Our target is a phage protein, with this sequence: MAKHITIKVPGKHPQTGELTTFELKGQRMDIDIGGQAVPFLIHGRGIGTSLTHIPSGYRIALLGGWLTARYAIPENKPSRATCAQMAIARLVAQYGSRHLLDRLNCKPVINEMADCAR

We start from this minibinder: MSAMEQVRRLYEDYVRSGADPPPAFQDLAREAQRALEEDFRRTGDRAKYVRELKEAYRLLEKLRPFV

Co-folded model of the target and the binder:
Amino acid sequence: MAKHITIKVPGKHPQTGELTTFELKGQRMDIDIGGQAVPFLIHGRGIGTSLTHIPSGYRIALLGGWLTARYAIPENKPSRATCAQMAIARLVAQYGSRHLLDRLNCKPVINEMADCAR
Amino acid sequence: MSAMEQVRRLYEDYVRSGADPPPAFQDLAREAQRALEEDFRRTGDRAKYVRELKEAYRLLEKLRPFV
Repeated sequence: MAKHITIKVPGKHPQTGELTTFELKGQRMDIDIGGQAVPFLIHGRGIGTSLTHIPSGYRIALLGGWLTARYAIPENKPSRATCAQMAIARLVAQYGSRHLLDRLNCKPVINEMADCAR
Repeated sequence: MSAMEQVRRLYEDYVRSGADPPPAFQDLAREAQRALEEDFRRTGDRAKYVRELKEAYRLLEKLRPFV
């Protein structure tokens, strides 16, 4: 059973404009990129369903596109995990695994992953 | 005003604010979808709803900050 976790993400405060952190809760999913298991968070609902890179807190993909193709036939809805795999596969096809990993690994680490083994 | 005009206004306000915290993006997405769902509830026009949902999704895709 997938475990829901809470992570920190960077952003500007909506009222002050100051850079700060926010909490997101979602489903952790590790996805292989170029032989490296990279931790992601699936979060949000509907057209806003998103995939966020856990160490950096950066949103890297939007997963809600299946709604636009399948809303008239709801029984053809792929799982959130399948959508995340497809989104990563698209980014790998677009940039290559090495470039994608380089971009993710260059971001400052905001979330340490030590305590997620339950 | 139409549901898509509401969606575009929400999008423009989000962009203009310069705010980009994940909760604000989720609020934008939720409000946009609610406006379209409410319009669908009133009109019963599924084809319009699907078209407009695709358009709203394309707007949201422009807000990905990665790369």

Every structure and outcome here is a computed prediction, and none has been checked by experiment.

## Design 1: Tyr49Leu

So here's the deal with the Tyr49Leu variant: it's predicted to bind the target better than the starting design. Tyrosine and leucine, in the binder's third helix, both rest against target Tyr71, but with leucine there, binder Glu37 also hydrogen-bonds to Tyr71, and binder Gln33 reaches target Leu67. The smaller side chain may let its neighbours settle against this target helix. This becomes our working design.

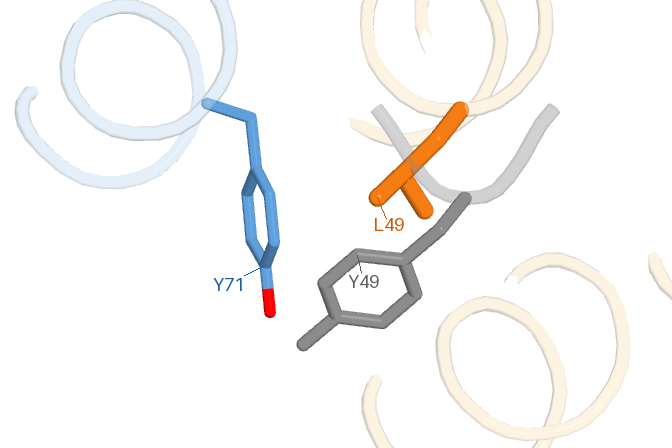
Tyr49Leu beside target Tyr71, with the old side chain in gray, the new one in orange and the target in blue. Each close-up shows one of several predicted models, with close polar atoms joined by dashes; a bond that most other predictions lack is treated as absent in the text.

## Design 2: Gln33Arg

Modeling suggests that, with Gln33Arg, the binder loses a great deal of affinity. Gln33, in the binder's second helix, lies against target Ile47 and hydrogen-bonds to its backbone. Arginine gives up both interactions and keeps only the contact with target Leu67. The long, charged side chain probably can't meet that backbone as the neutral amide does, so we keep glutamine.

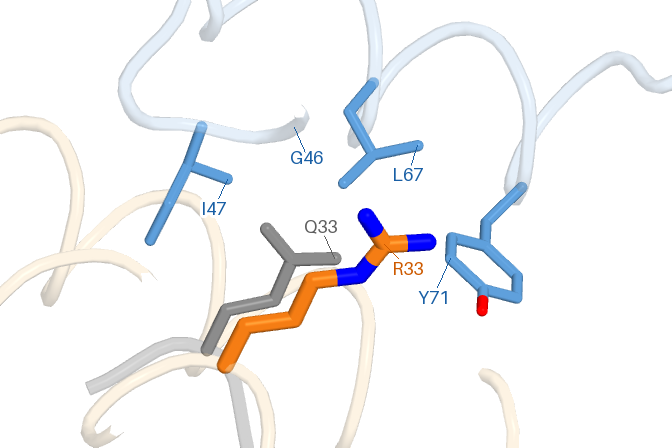
Gln33Arg with target Gly46, Ile47, Leu67 and Tyr71.

## Design 3: Val67Ile

Set against the working design, Val67Ile is predicted to be about equivalent. Valine, at the binder's C-terminus, only grazes target Tyr95, while isoleucine's extra carbon makes fuller contact. That apparently counts for little at the end of the chain, and valine stays.

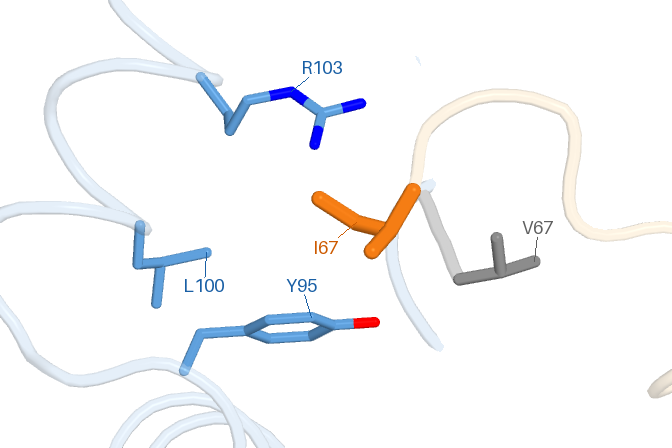
Val67Ile with target Tyr95, Leu100 and Arg103.

## Design 4: Lys54Glu

Here's the story with Lys54Glu: it's expected to bind about the same. Lys54, in the binder's third helix, leans on target Thr68, whereas glutamate finds no lasting partner. Since we can lose the contact and reverse the charge, this lysine probably contributes little. We don't carry the substitution forward.

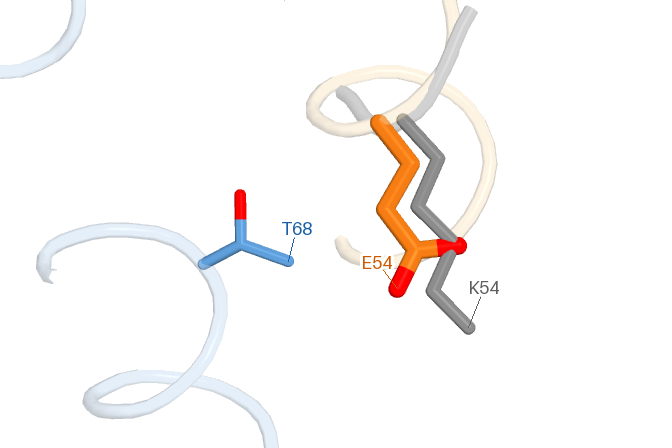
Lys54Glu near target Thr68.

## Design 5: Phe25Trp

With Phe25Trp, the modeled affinity falls sharply. Phe25, in the binder's second helix, sits against Arg59 and Leu62 on a target strand. Tryptophan keeps those contacts and adds target Gly48, but binder Pro22 comes away from target Phe22, and binder Leu53 from target Leu67. The larger ring may be wedging the surfaces apart elsewhere. We keep phenylalanine.

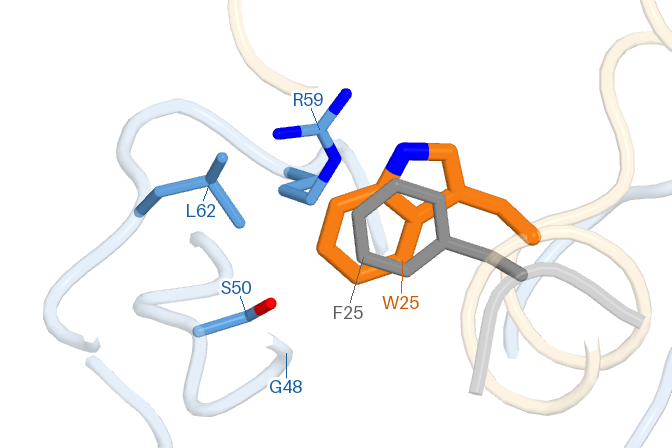
Phe25Trp among target Gly48, Ser50, Arg59 and Leu62.

## Design 6: Arg30Asp

Compared with the working design, Arg30Asp comes out better in the prediction. Arg30, in the binder's second helix, holds a positive charge close to target Arg45. Aspartate turns that likely repulsion into a salt bridge, which plausibly explains the gain. Nearby, binder Gln26 shifts its hydrogen bond from the backbone of target Gly48 to that of Arg45. Asp30 joins the working design.

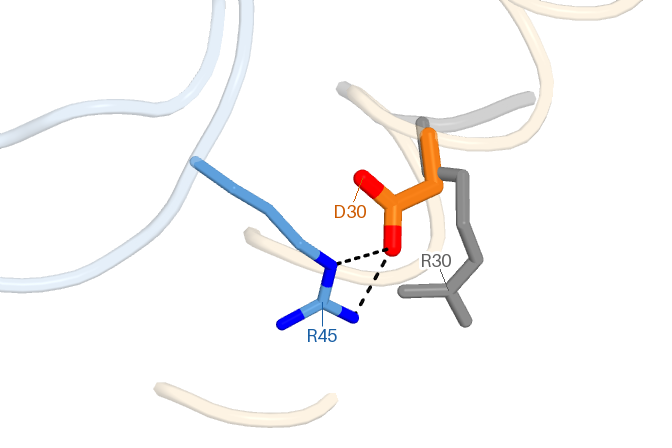
Arg30Asp beside target Arg45.

## Design 7: Lys54Gln

So what about the Lys54Gln variant? It's predicted to bind about as well as the working design. Glutamine touches target Thr68 just as lysine does. Positive, negative and neutral side chains have now fared alike at binder position 54, suggesting that charge matters little here. Lysine stays.

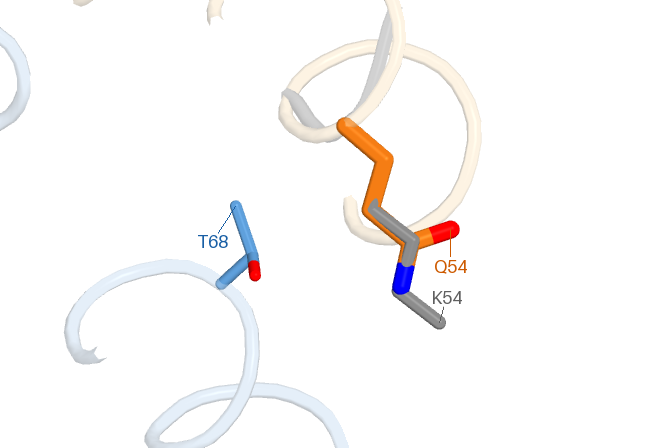
Lys54Gln near target Thr68.

## Design 8: Asp20Gln

Modeling suggests that the binder retains its affinity with Asp20Gln. Asp20, in the loop before the binder's second helix, only brushes target Gly11 and Arg59, and glutamine makes no consistent contact. At the binder's far end, Phe66 loses touch with target Leu100 and Arg103, at no evident cost. There seems to be little side-chain interaction to lose at position 20, and we keep aspartate.

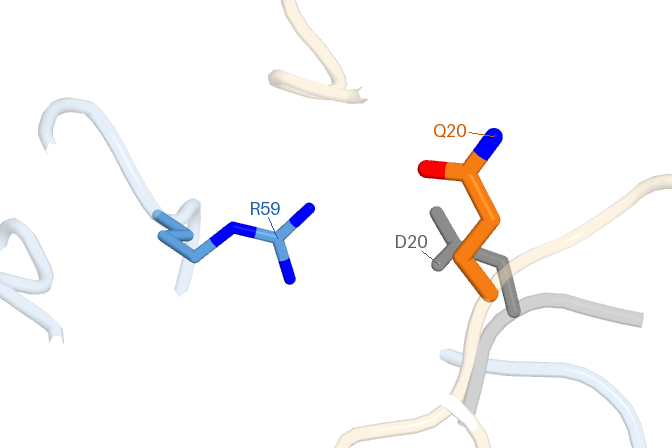
Asp20Gln near target Arg59.

## Design 9: Ala29Val

Next to the working design, Ala29Val is predicted to be far worse. Both residues, in the binder's second helix, touch target Ile47. With valine, though, binder Pro22 loses target Phe22 and binder Gln33 loses target Leu67. A likely reading is that this spot has room only for a methyl group, and valine's branched side chain also suits a helix less well. Alanine stays.

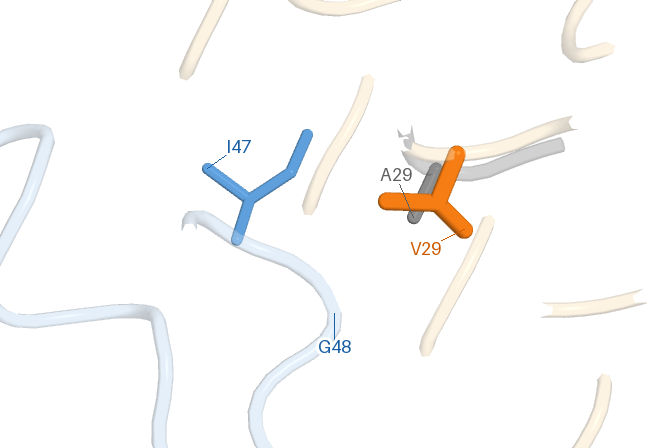
Ala29Val beside target Ile47 and Gly48.

## Design 10: Pro21Asn

Here's the deal with Pro21Asn: it's expected to bind the target better. Pro21, just before the binder's second helix, rests on target Phe22. Asparagine keeps that contact, adds target Gly11 and hydrogen-bonds to the backbone of target Lys12. Binder Asp20 now pairs with Lys12 too, backbone to backbone. Removing the rigid proline may free the loop to line up with this target strand, while the amide supplies a bond of its own. We carry Asn21 forward.

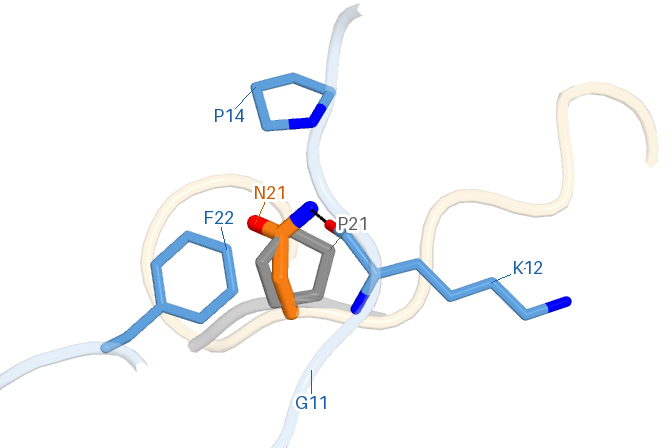
Pro21Asn with target Gly11, Lys12, Pro14 and Phe22.

## Design 11: Gln26Asp+Arg64Tyr

With Gln26Asp+Arg64Tyr, the binder loses modeled affinity. Gln26, in the binder's second helix, lies along target Gly44 and Arg45 and hydrogen-bonds to the Arg45 backbone. The shorter aspartate loses all of that, and binder Ala29 slips off target Ile47. In the binder's tail, Tyr64 settles against target Arg59, which arginine only skims. The lost glutamine contacts are a plausible cause, but neither substitution is tested alone. We take neither.

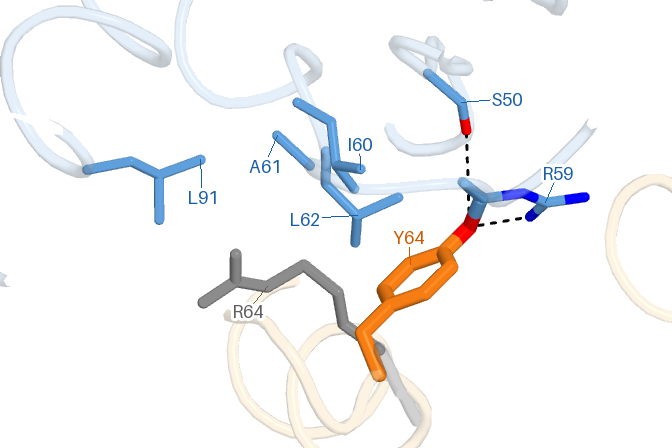
Arg64Tyr with nearby target residues, including Arg59, Ile60, Ala61 and Leu62.

## Design 12: Pro65Val

Against the working design, the prediction for Pro65Val is roughly a tie. Pro65, in the binder's tail, touches target Tyr58 and hydrogen-bonds to it through the binder backbone. Valine keeps the touch and drops the bond, so that bond seems dispensable. The working design is unchanged.

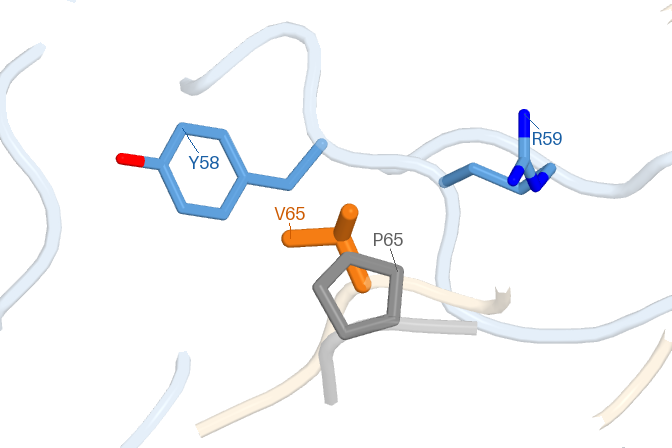
Pro65Val beside target Tyr58 and Arg59.

## Design 13: Pro22Asp

Here's where Pro22Asp lands: it's predicted to bind about the same. Pro22, at the start of the binder's second helix, nestles against target Val9, Phe22 and Leu24. Aspartate keeps only Leu24 from that hydrophobic patch, but forms a salt bridge with target Arg59. The gain and the loss may simply cancel, and we stay with proline.

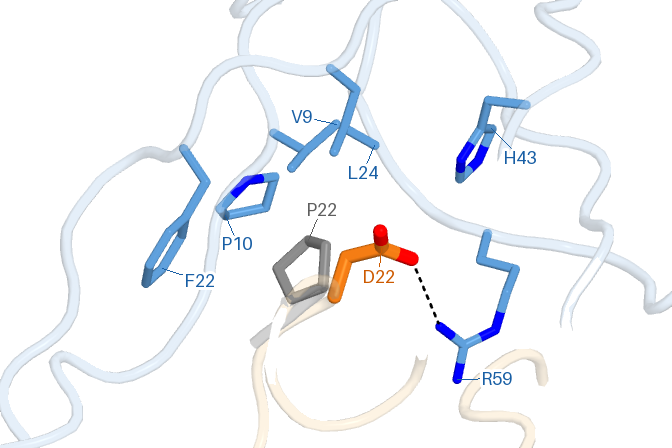
Pro22Asp with nearby target residues, including Val9, Phe22, Leu24 and Arg59.

## Design 14: Pro65Lys

Modeling suggests that affinity holds steady with Pro65Lys. Like valine, lysine stays against target Tyr58 without the backbone hydrogen bond that proline makes. With such different side chains faring alike, binder position 65 looks tolerant. Again, we leave it as proline.

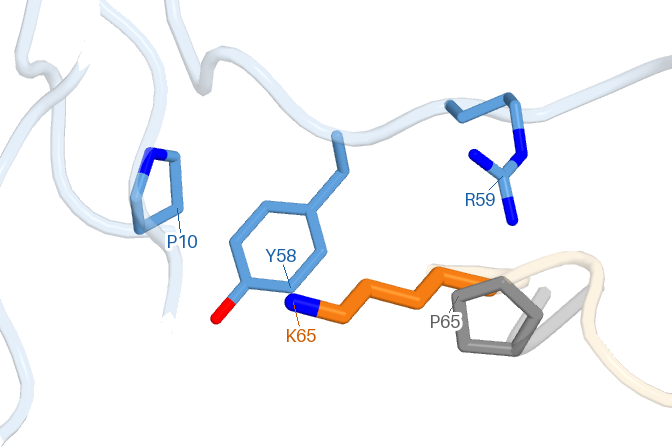
Pro65Lys with target Pro10, Tyr58 and Arg59.

## Design 15: Phe25Ile+Glu61Arg

Relative to the working design, Phe25Ile+Glu61Arg is predicted to be worse. Where the binder's Phe25 ring covers target Arg59 and Leu62, isoleucine hardly reaches Arg59. At position 61, in the binder's third helix, glutamate and arginine both contact target Leu62. That points toward the missing ring, although we can't separate its effect from the charge reversal. Both substitutions are set aside.

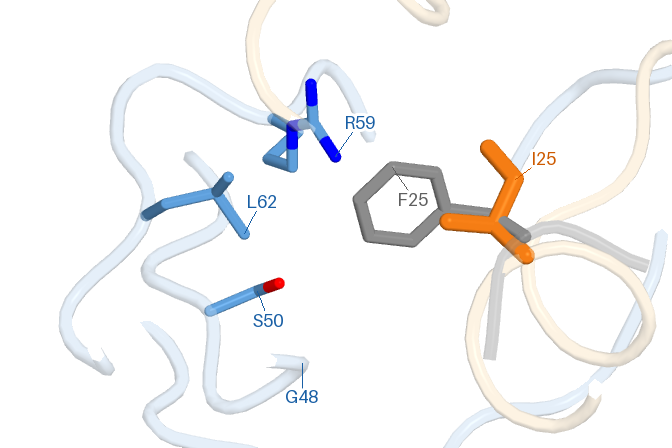
Phe25Ile among target Gly48, Ser50, Arg59 and Leu62.

## Design 16: Arg64Met

The story with Arg64Met is that predicted binding stays about the same. Binder Arg64 has only glancing contact with target Arg59, while methionine stretches along the target strand from Arg59 through Leu62. The contacts don't explain why that broader fit brings no benefit. Methionine isn't carried forward.

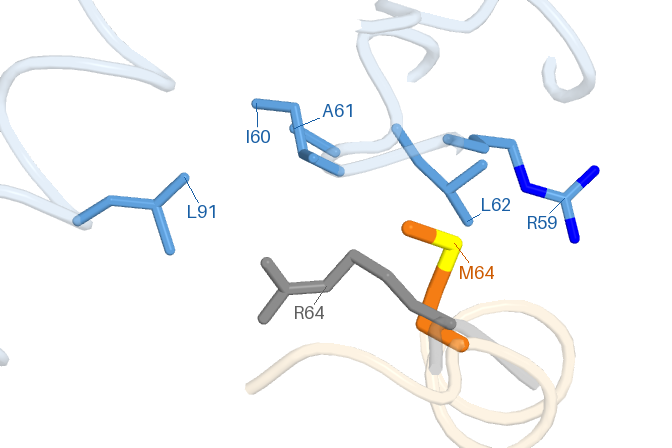
Arg64Met with target Arg59, Ile60, Ala61, Leu62 and Leu91.

## Design 17: Leu60Val

With Leu60Val, the binder gives up affinity in the model. Leu60 reaches from the binder's third helix to target Ile47. Valine is a carbon shorter and only grazes target Ile47 and Leu62. Being hydrophobic apparently isn't enough here, since the side chain also has to span the gap. We keep leucine.

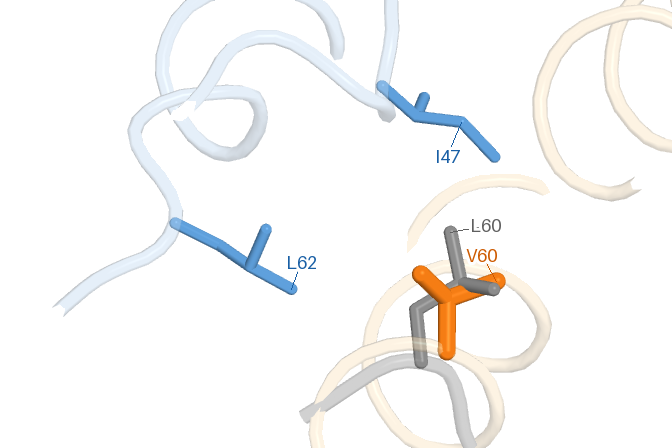
Leu60Val with target Ile47 and Leu62.

## Design 18: Val67Ile revisited

Tried on the current working design, Val67Ile is again predicted to be about equivalent. Binder Val67 now contacts target Tyr95 and Arg103, and isoleucine meets the same partners. The extra carbon seems to find nothing new, so valine stays.

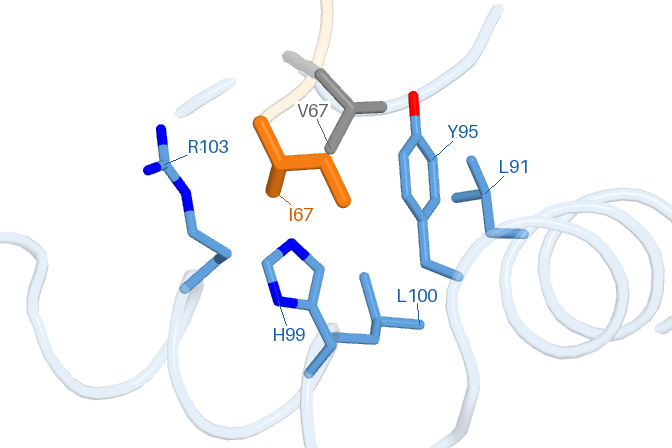
Val67Ile with nearby target residues, including Tyr95, Leu100 and Arg103.

## Design 19: Tyr57Ile+Arg64Val

So here's the deal with Tyr57Ile+Arg64Val: it's predicted to bind better. In the binder's third helix, Ile57 gives up tyrosine's hydrogen bond to the backbone of target Leu62 and its contact with target Gly65. It still touches target Leu62 and Gly64, and adds Ile47. In the binder's tail, Val64 lies against target Arg59, Ile60 and Leu62, where arginine scarcely makes contact. Compact hydrophobic side chains may suit this patch, but we can't credit either substitution alone, and methionine's similar contacts at position 64 bring no predicted gain. We keep both.

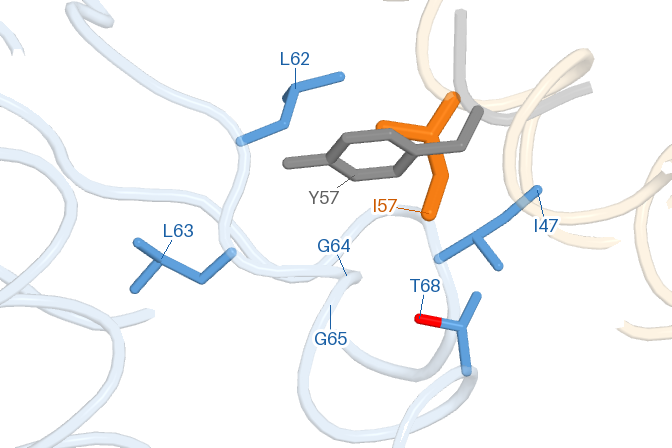
Tyr57Ile with nearby target residues, including Ile47, Leu62, Gly64 and Gly65.

## What this target wants

The best design overall carries Pro21Asn+Arg30Asp+Tyr49Leu+Tyr57Ile+Arg64Val and is predicted to bind far better than the start. Here is its sequence: MSAMEQVRRLYEDYVRSGADNPPAFQDLADEAQRALEEDFRRTGDRAKLVRELKEAIRLLEKLVPFV

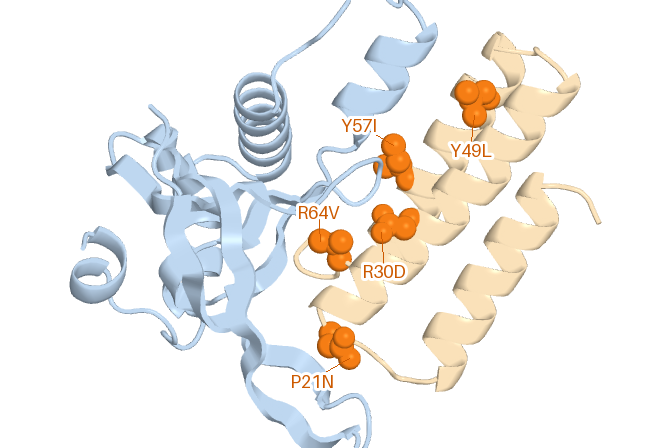
The whole final complex, with the target in pale blue, the binder in pale orange and the side chains that differ from the start as orange spheres.

The predictions favor a closely fitted hydrophobic centre around target Ile47 and Leu62. On the binder, that means phenylalanine at 25, a small alanine at 29 and leucine's reach at 60, with isoleucine at 57 and valine at 64 favored as a pair. Against target Tyr71, leucine is preferred to tyrosine at binder position 49. Binder Phe66 also lies against target Ile60, Leu100 and Leu104, though no substitution tests it.

Around that centre, the predictions favor amide side chains that hydrogen-bond to the target's backbone: binder Asn21 to target Lys12, binder Gln33 to target Ile47 and, less certainly, binder Gln26 to target Arg45. They also favor a negative charge at binder position 30, facing that same arginine.

What they advise against on the binder is arginine at 30 or 33, extra bulk at 25 or 29, and a shorter side chain at 60 or, probably, 25. Positions 20, 22, 54, 65 and 67 accept the substitutions tried with little predicted change. An added contact alone is therefore a poor guide, and the predictions favor side chains whose size and chemistry fit their own spot while leaving the rest of the interface well seated.